The target was a DUF2914 domain-containing protein from Acidobacteriota. Its site lay mostly on β-strands, where hydrophobic and aromatic side chains sat among charged ones.

Target sequence: MIASMRSRWVLAACLVPLSFPLSAEESPLKATEVEVCEEIVDRACQGASRSFGPDVELVTFLTRIEGATGEAYVTHVWTFEGREVRRVKLPVKTSTYRTWSSKRVKGAPGKWRVEVLDPLGRSLGLVDFVVEPPREGP

Starting nanobody: QVQLAESGGGLVQPGGSLRLSCSASGGGFRLYQMGWYRQAPGKQRELVASILLFRGSATNYADSVKGRFTISRDNVEKRVYLEMNNLKPEDTAVYYCNADDGDSQYWGQGTQVTVSS

Structure prediction before any mutation:
């Protein structure tokens, strides 16, 4: 019967549940490298750039993640012309961990973004890039 | 609509070997990468090995399996293999075939590998 009524101090009705966060947050993840490139060879980016020709099939986002103290994950979010088009959840292990995802971009000239998020959806880094339009033909 | 089928799991003693196979069907013409992940009970699924399906079959391995595991592919049949040698109890997991076409990922049902005496 807290209620009610009267009153200038309400009480317990102000009891906000104490939920919380998150033990995973006590281990702050950081992205110490973020790159986009044409392909991965032996866990390294090949053809790193922020502008790709119209004939490029795939762009790869490589991220080096540090700070995990147990099992964790990051998420790569690919955006084309302001719209999310791909989302990839990627496990990471303790210490330094390189992980990547790729997106097929051929036939989609324009402005792209790919971003790496922590488990709470906070940004750890991003890369903006462009895919060039096809050259004008006859 | 890509479907993946794994085989070759089983029970083996430490130091033993297994060969996993995975085949892709159902319109996987756009696949650029296939690979193997594994998941032990209570753990996240982790990458074991991957192979590009073109450009000279470039491969990647988890550090924990380098030198013991080998991924390979059959270019004609869209099939990949994982040769697992010198198996250890920590290799015990469900092994999942994975494929990626740059728009979606596809997963097999998994095959159990158990390394125990």
């Amino acid at each position: 019967m807290i209620a009610s009524m009267r009153s200038r101090w309400v009480l317990a009705a102000c009891l906000v549940p104490l939920s919380f966060p998150l033990s995973a947050e006590e281990s702050p993840l950081k992205a110490t490298e973020v790159e986009v490139c044409e392909e991965i060879v032996d866990r390294a980016c090949q053809g790193a750039s922020r502008s790709f020709g119209p004939d490029v099939e795939l762009v790869t986002f490589l991220t080096r993640i540090e700070g995990a103290t147990g099992e964790a994950y990051v998420t790569h979010v690919w955006t084309f012309e302001g719209r999310e088009v791909r989302r990839v959840k990627l496990p990471v292990k303790t210490s330094t961990y390189r992980t990547w995802s790729s997106k097929r971009v051929k036939g989609a000239p324009g402005k792209w973004r790919v971003e790496v998020l922590d488990p709470l959806g906070r940004s750890l880094g991003l890369v903006d890039f462009v895919v060039e339009p096809p050259r004008e033909g006859p | 609509q890509v479907q993946l089928a794994e085989s070759g799991g089983g029970l083996v003693q430490p130091g033993g070997s297994l060969r996993l196979s995975c085949s892709a069907s159902g319109g996987g013409f756009r696949l650029y990468q296939m690979g193997w992940y594994r998941q032990a009970p209570g753990k996240q699924r982790e990458l074991v090995a991957s192979i590009l399906l073109f450009r000279g079959s470039a491969t990647n391995y988890a550090d924990s399996v380098k030198g013991r595991f080998t991924i390979s592919r059959d270019n004609v049949e869209k099939r990949v293999y994982l040769e697992m040698n010198n198996l250890k109890p920590e290799d015990t997991a469900v092994y999942y075939c994975n494929a990626d076409d740059g728009d979606s990922q596809y997963w097999g049902q998994g095959t159990q590998v158990t390394v125990s005496s």

Every structure and outcome here came from prediction, and none from a binding experiment. Residues were numbered sequentially along each chain, not by an antibody scheme.

At the start, the binder's CDR3 faced a basic patch: D100 and D103 formed salt bridges with target R86 and K103, and the backbone of D101 and G102 hydrogen-bonded to target R104. In CDR1, Y32 lay against target L58 and S102, while R55 in CDR2 paired with target E39. Framework residues reached target R43, E71, A72, K93 and W100. Each design was built on, and compared with, the best so far, called the incumbent.

## Design 1

D103Q/S104A, in CDR3, ranked far lower than the start. Binder D103 had paired with target K103, while S104 only grazed target R86. The variant could not be placed confidently. Losing the negative charge was a plausible cause, though the replacements were not separated.

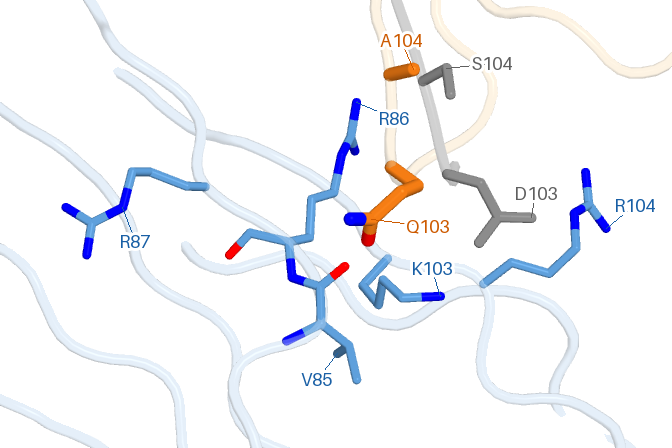
D103Q/S104A overlaid on the earlier pose near target R86 and K103, with old side chains gray, new ones orange and target residues blue. Here and below, any dashes link polar atoms that lie close in one sampled model; the text counts only contacts that most of the models share.

## Design 2

With S50E/G102R, predicted affinity fell sharply. S50 in CDR2 had brushed target W100, and G102 in CDR3 had bonded backbone to backbone with target R104. No reliable pose emerged. Arginine may have crowded and repelled the basic patch, or glutamate may have sat poorly beside the tryptophan.

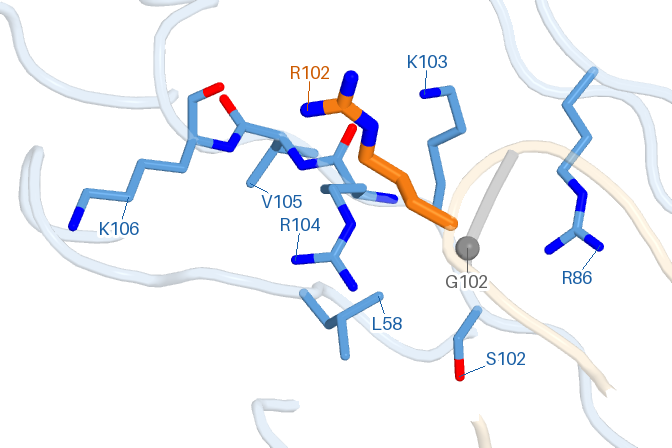
G102R overlaid on the earlier pose near target R86, K103 and R104.

## Design 3

S57G/D103E ranked higher and became the incumbent. The longer E103 in CDR3 kept the salt bridge to target K103 and also rested against R104. Position 57 in CDR2 had no lasting contact before or after, though glycine could have freed the loop. The pose shifted: binder F29 met target R104, binder L47 met target P91, and binder K43 left target E71. Neither replacement could be credited alone.

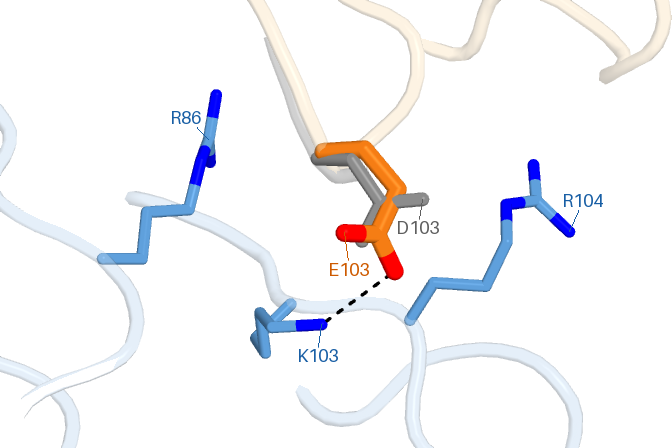
D103E with target R86, K103 and R104.

## Design 4

F29K/F54Y/D101Y, spanning the three CDRs, was predicted to weaken binding greatly. Binder F29 and F54 had leaned on target R104 and L58 respectively, and the D101 backbone had bonded to R104. The new complex was too uncertain to read. Adding a lysine and removing an acid near that arginine may have worsened the charge match.

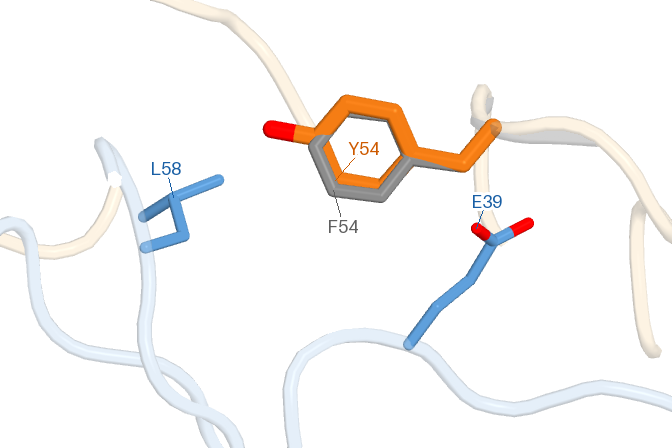
F54Y overlaid on the earlier pose near target E39 and L58.

## Design 5

L52R/D100E ranked far below the incumbent. L52 in CDR2 had nestled against target I40 and W100, and D100 in CDR3 had paired with target R86. Without a dependable pose, the cause could only be inferred: arginine put a charge on a hydrophobic surface, and the longer acid may have misaligned the salt bridge.

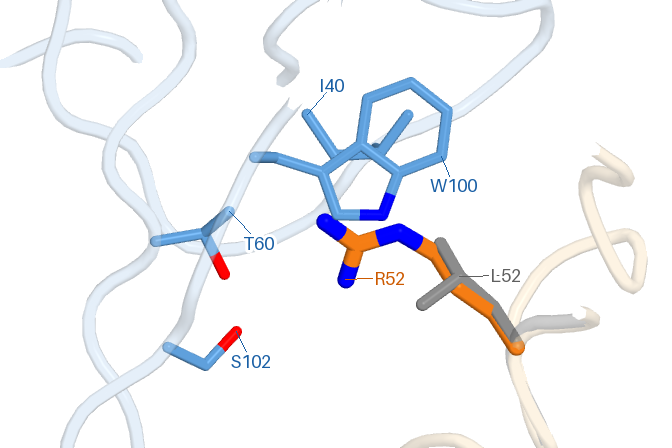
L52R overlaid on the earlier pose near target I40 and W100.

## Design 6

F29S/E103D/S104D lowered predicted affinity. Serine at CDR1 position 29 gave up the contact with target R104. In CDR3, D103 still paired with target K103 but no longer reached R104, and position 104 remained at the fringe of target R86. Elsewhere, binder R30 came against the like-charged target R104, and binder L52 lost target W100. Poorer packing and repulsion may both have contributed.

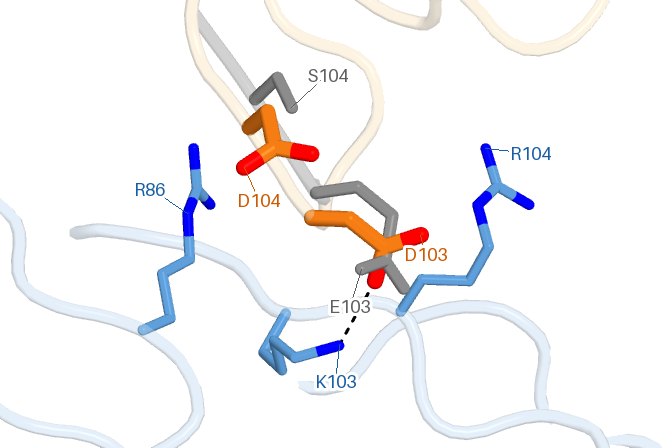
E103D/S104D with target R86, K103 and R104.

## Design 7

L52Y/F54R, in CDR2, was predicted to strengthen binding, and both were carried forward. Where leucine had touched target I40 and W100, Y52 lay across E39 and I40 and hydrogen-bonded to the I40 backbone. R54 rested on target L58, as phenylalanine had. The new ring seemed the likelier source of the gain, which came despite binder F29 and N60 losing their packing against target R104 and W100.

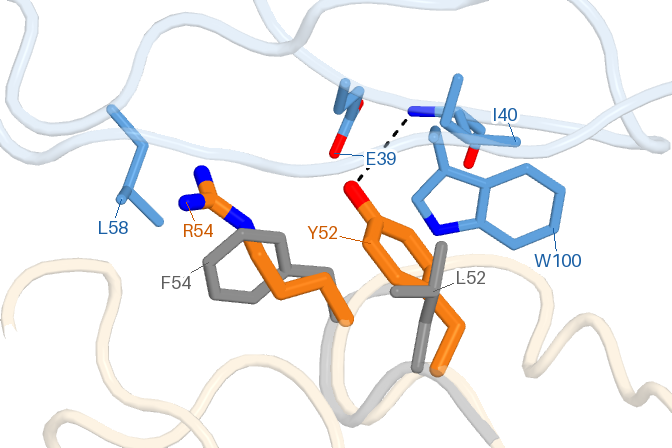
L52Y/F54R with target E39, I40, L58 and W100.

## Design 8

For Y52D/R55S/S104D, predicted affinity dropped steeply. The replacements removed the CDR2 ring from target E39 and I40 and the salt bridge between binder R55 and target E39; S104 had been peripheral. No trustworthy placement was found. An aspartate facing E39, with the neighboring positive charge gone, was probably repelled.

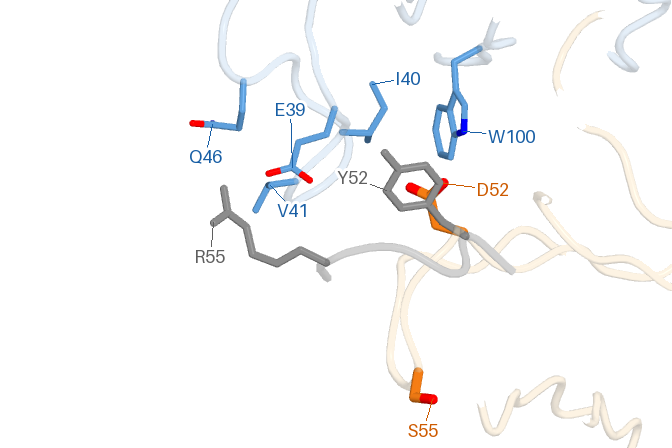
Y52D/R55S overlaid on the earlier pose near target E39 and I40.

## Design 9

Q33L/D101R/S104L ranked much lower. Q33 in CDR1 had hydrogen-bonded to target W100, which a leucine side chain cannot do. In CDR3, D101 had bonded through its backbone to target R104, and S104 had skimmed target R86. The pose was unresolved, leaving the lost bond and an arginine beside the basic patch as possible causes.

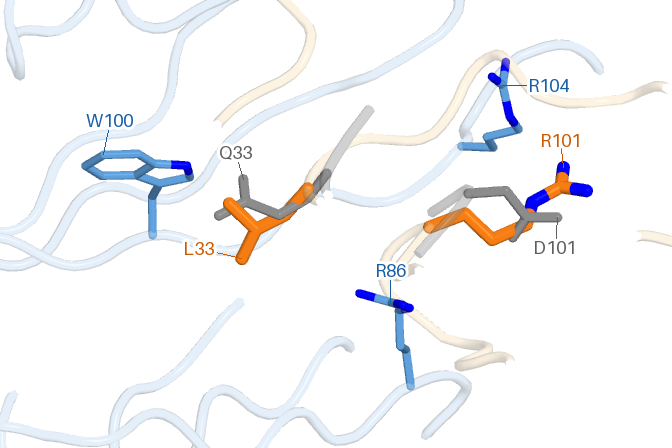
Q33L/D101R overlaid on the earlier pose near target R86, W100 and R104.

## Design 10

R54F/E103D left predicted affinity about level, and the incumbent stayed. Both restored residues kept the contacts of those they replaced: F54 with target L58, and D103 with target K103 and R104. Either acid apparently served at 103, and the result supported Y52 as the main contributor in design 7.

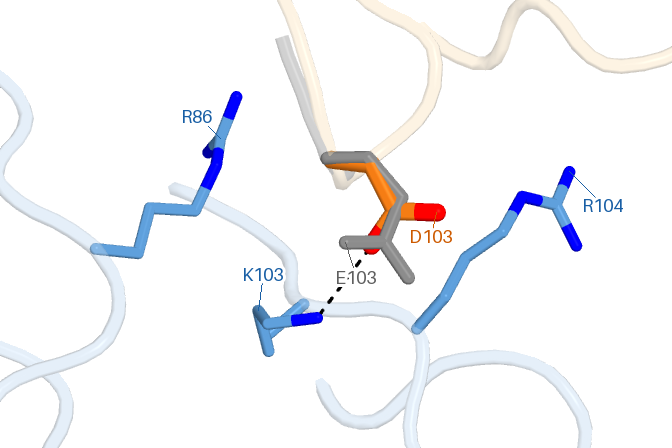
E103D with target R86, K103 and R104.

## Design 11

Y32Q/A58S/G102E brought a large fall in predicted affinity. Y32 in CDR1 had covered target L58 and S102, A58 in CDR2 had touched target W100, and G102 had bonded to the backbone of target R104. No convincing complex formed. The missing ring may have mattered. Since both charges at 102 had now fared badly, albeit alongside other replacements, that position may also have lacked room for a long side chain.

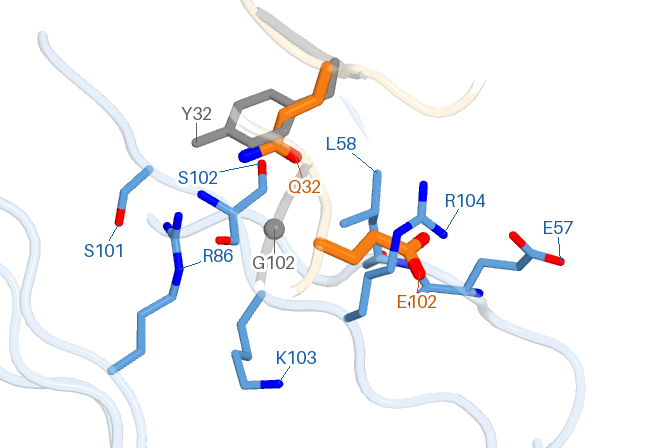
Y32Q/G102E overlaid on the earlier pose near target L58, S102 and R104.

## Design 12

R30F/D100E was predicted to weaken binding severely. R30 in CDR1 had lain against target R104 and bonded to it through the backbone, while D100 had paired with target R86. The variant's placement was uncertain. D100E had also appeared in design 5, suggesting that the acid's length mattered here, though it was never tested alone.

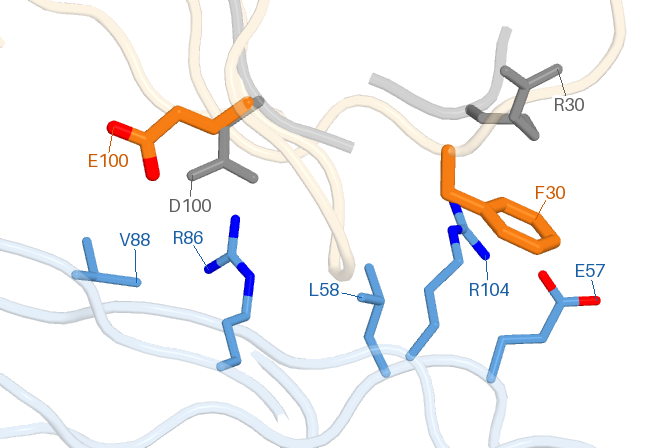
R30F/D100E overlaid on the earlier pose near target R86 and R104.

## Design 13

R54L/S104D ranked about even with the incumbent and was not kept. L54 made only glancing contact with target L58, D104 stayed marginal to target R86, and binder F29 regained target R104. Both positions appeared tolerant, which made S104D a less likely cause of the losses in designs 6 and 8.

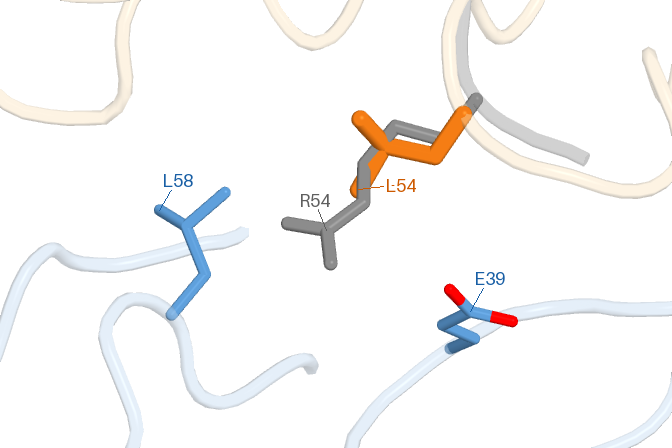
R54L with target E39 and L58.

## Design 14

Y52E/D101E/S104E ranked far lower. E52 hydrogen-bonded to target W100 but lost the tyrosine's contacts with E39 and I40, and binder Q33 lost its own bond to W100. In CDR3, E101 added a salt bridge to target R104, while E104 hardly reached target R86, to which binder Y32 now bonded. The new polar contacts apparently could not offset trading a ring for an acid near target E39.

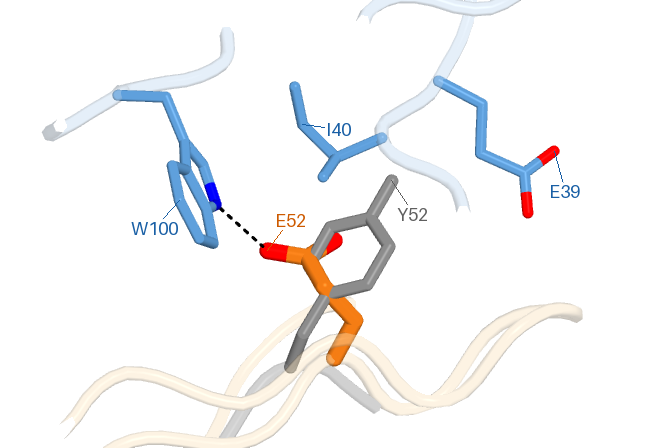
Y52E with target E39, I40 and W100.

## Design 15

With T59R/D100W, predicted affinity fell a long way. The backbone of T59 in CDR2 had bonded to target R43, and D100 had paired with target R86. The variant had no credible pose. Tryptophan could not keep the salt bridge, and the new arginine may have been repelled by R43.

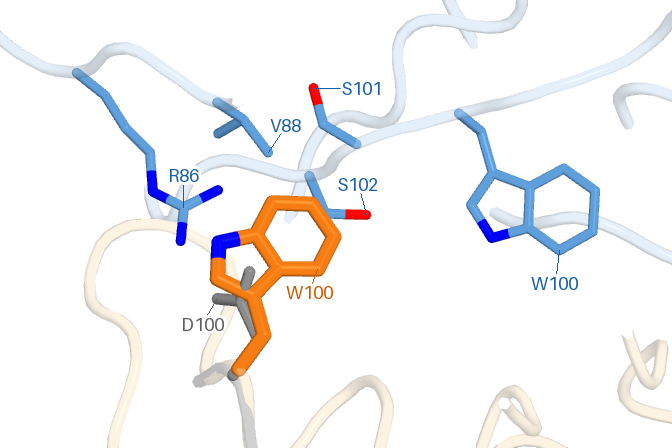
D100W overlaid on the earlier pose near target R86, V88 and W100.

## Design 16

F29G/Y52F/A58G raised predicted affinity and became the incumbent. F52 lacked the tyrosine's hydrogen bond but kept a ring on target E39 and I40 and also reached L58. Binder G58 exchanged alanine's contact with target W100 for a backbone bond to E39. Position 29 had no stable contact either way. As the pose shifted, binder Y32 moved from target S102 to E57 and R104, and binder R30 lost its backbone bond to R104. CDR2 may have seated better, but no replacement was isolated.

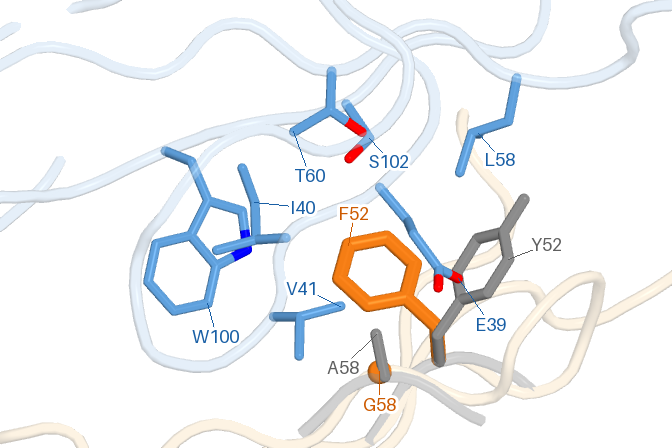
Y52F/A58G near target E39, I40, L58 and W100, with the old binder overlaid on the new pose.

## The resulting nanobody

Design 16 was the best overall, ranking far above the start with a confidently predicted interface. It carried F29G/L52F/F54R/S57G/A58G/D103E.

Final sequence: QVQLAESGGGLVQPGGSLRLSCSASGGGGRLYQMGWYRQAPGKQRELVASIFLRRGGGTNYADSVKGRFTISRDNVEKRVYLEMNNLKPEDTAVYYCNADDGESQYWGQGTQVTVSS

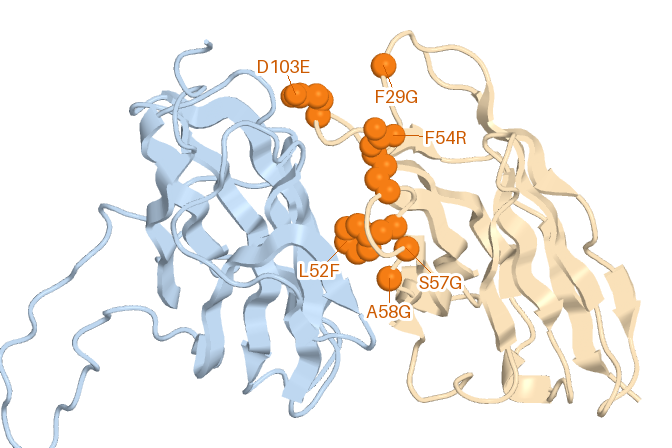
The whole final complex, with the target pale blue, the binder pale orange and side chains that differ from the start as orange spheres.

## What the predictions favored

In CDR3, the predictions favored acids facing the basic patch: aspartate at 100 for target R86 and either acid at 103 for target K103, with glycine at 102 against the backbone of target R104. In CDR2, they favored an aromatic ring at 52 on target E39 and I40, arginine at 55 near target E38 or E39, and possibly glycines at 57 and 58. CDR1 retained Y32 on target L58 and a hydrogen-bonding Q33 at target W100. Framework Q44, E46, L47, N60 and K66 also made contacts but were never varied, while positions 54 and 104 tolerated some change.

Because replacements always came in groups, what to avoid was inferred: a charge at binder position 52, a long side chain at 102, a larger residue at 100, loss of the acid at 103, and new positive charges facing the target's basic patch.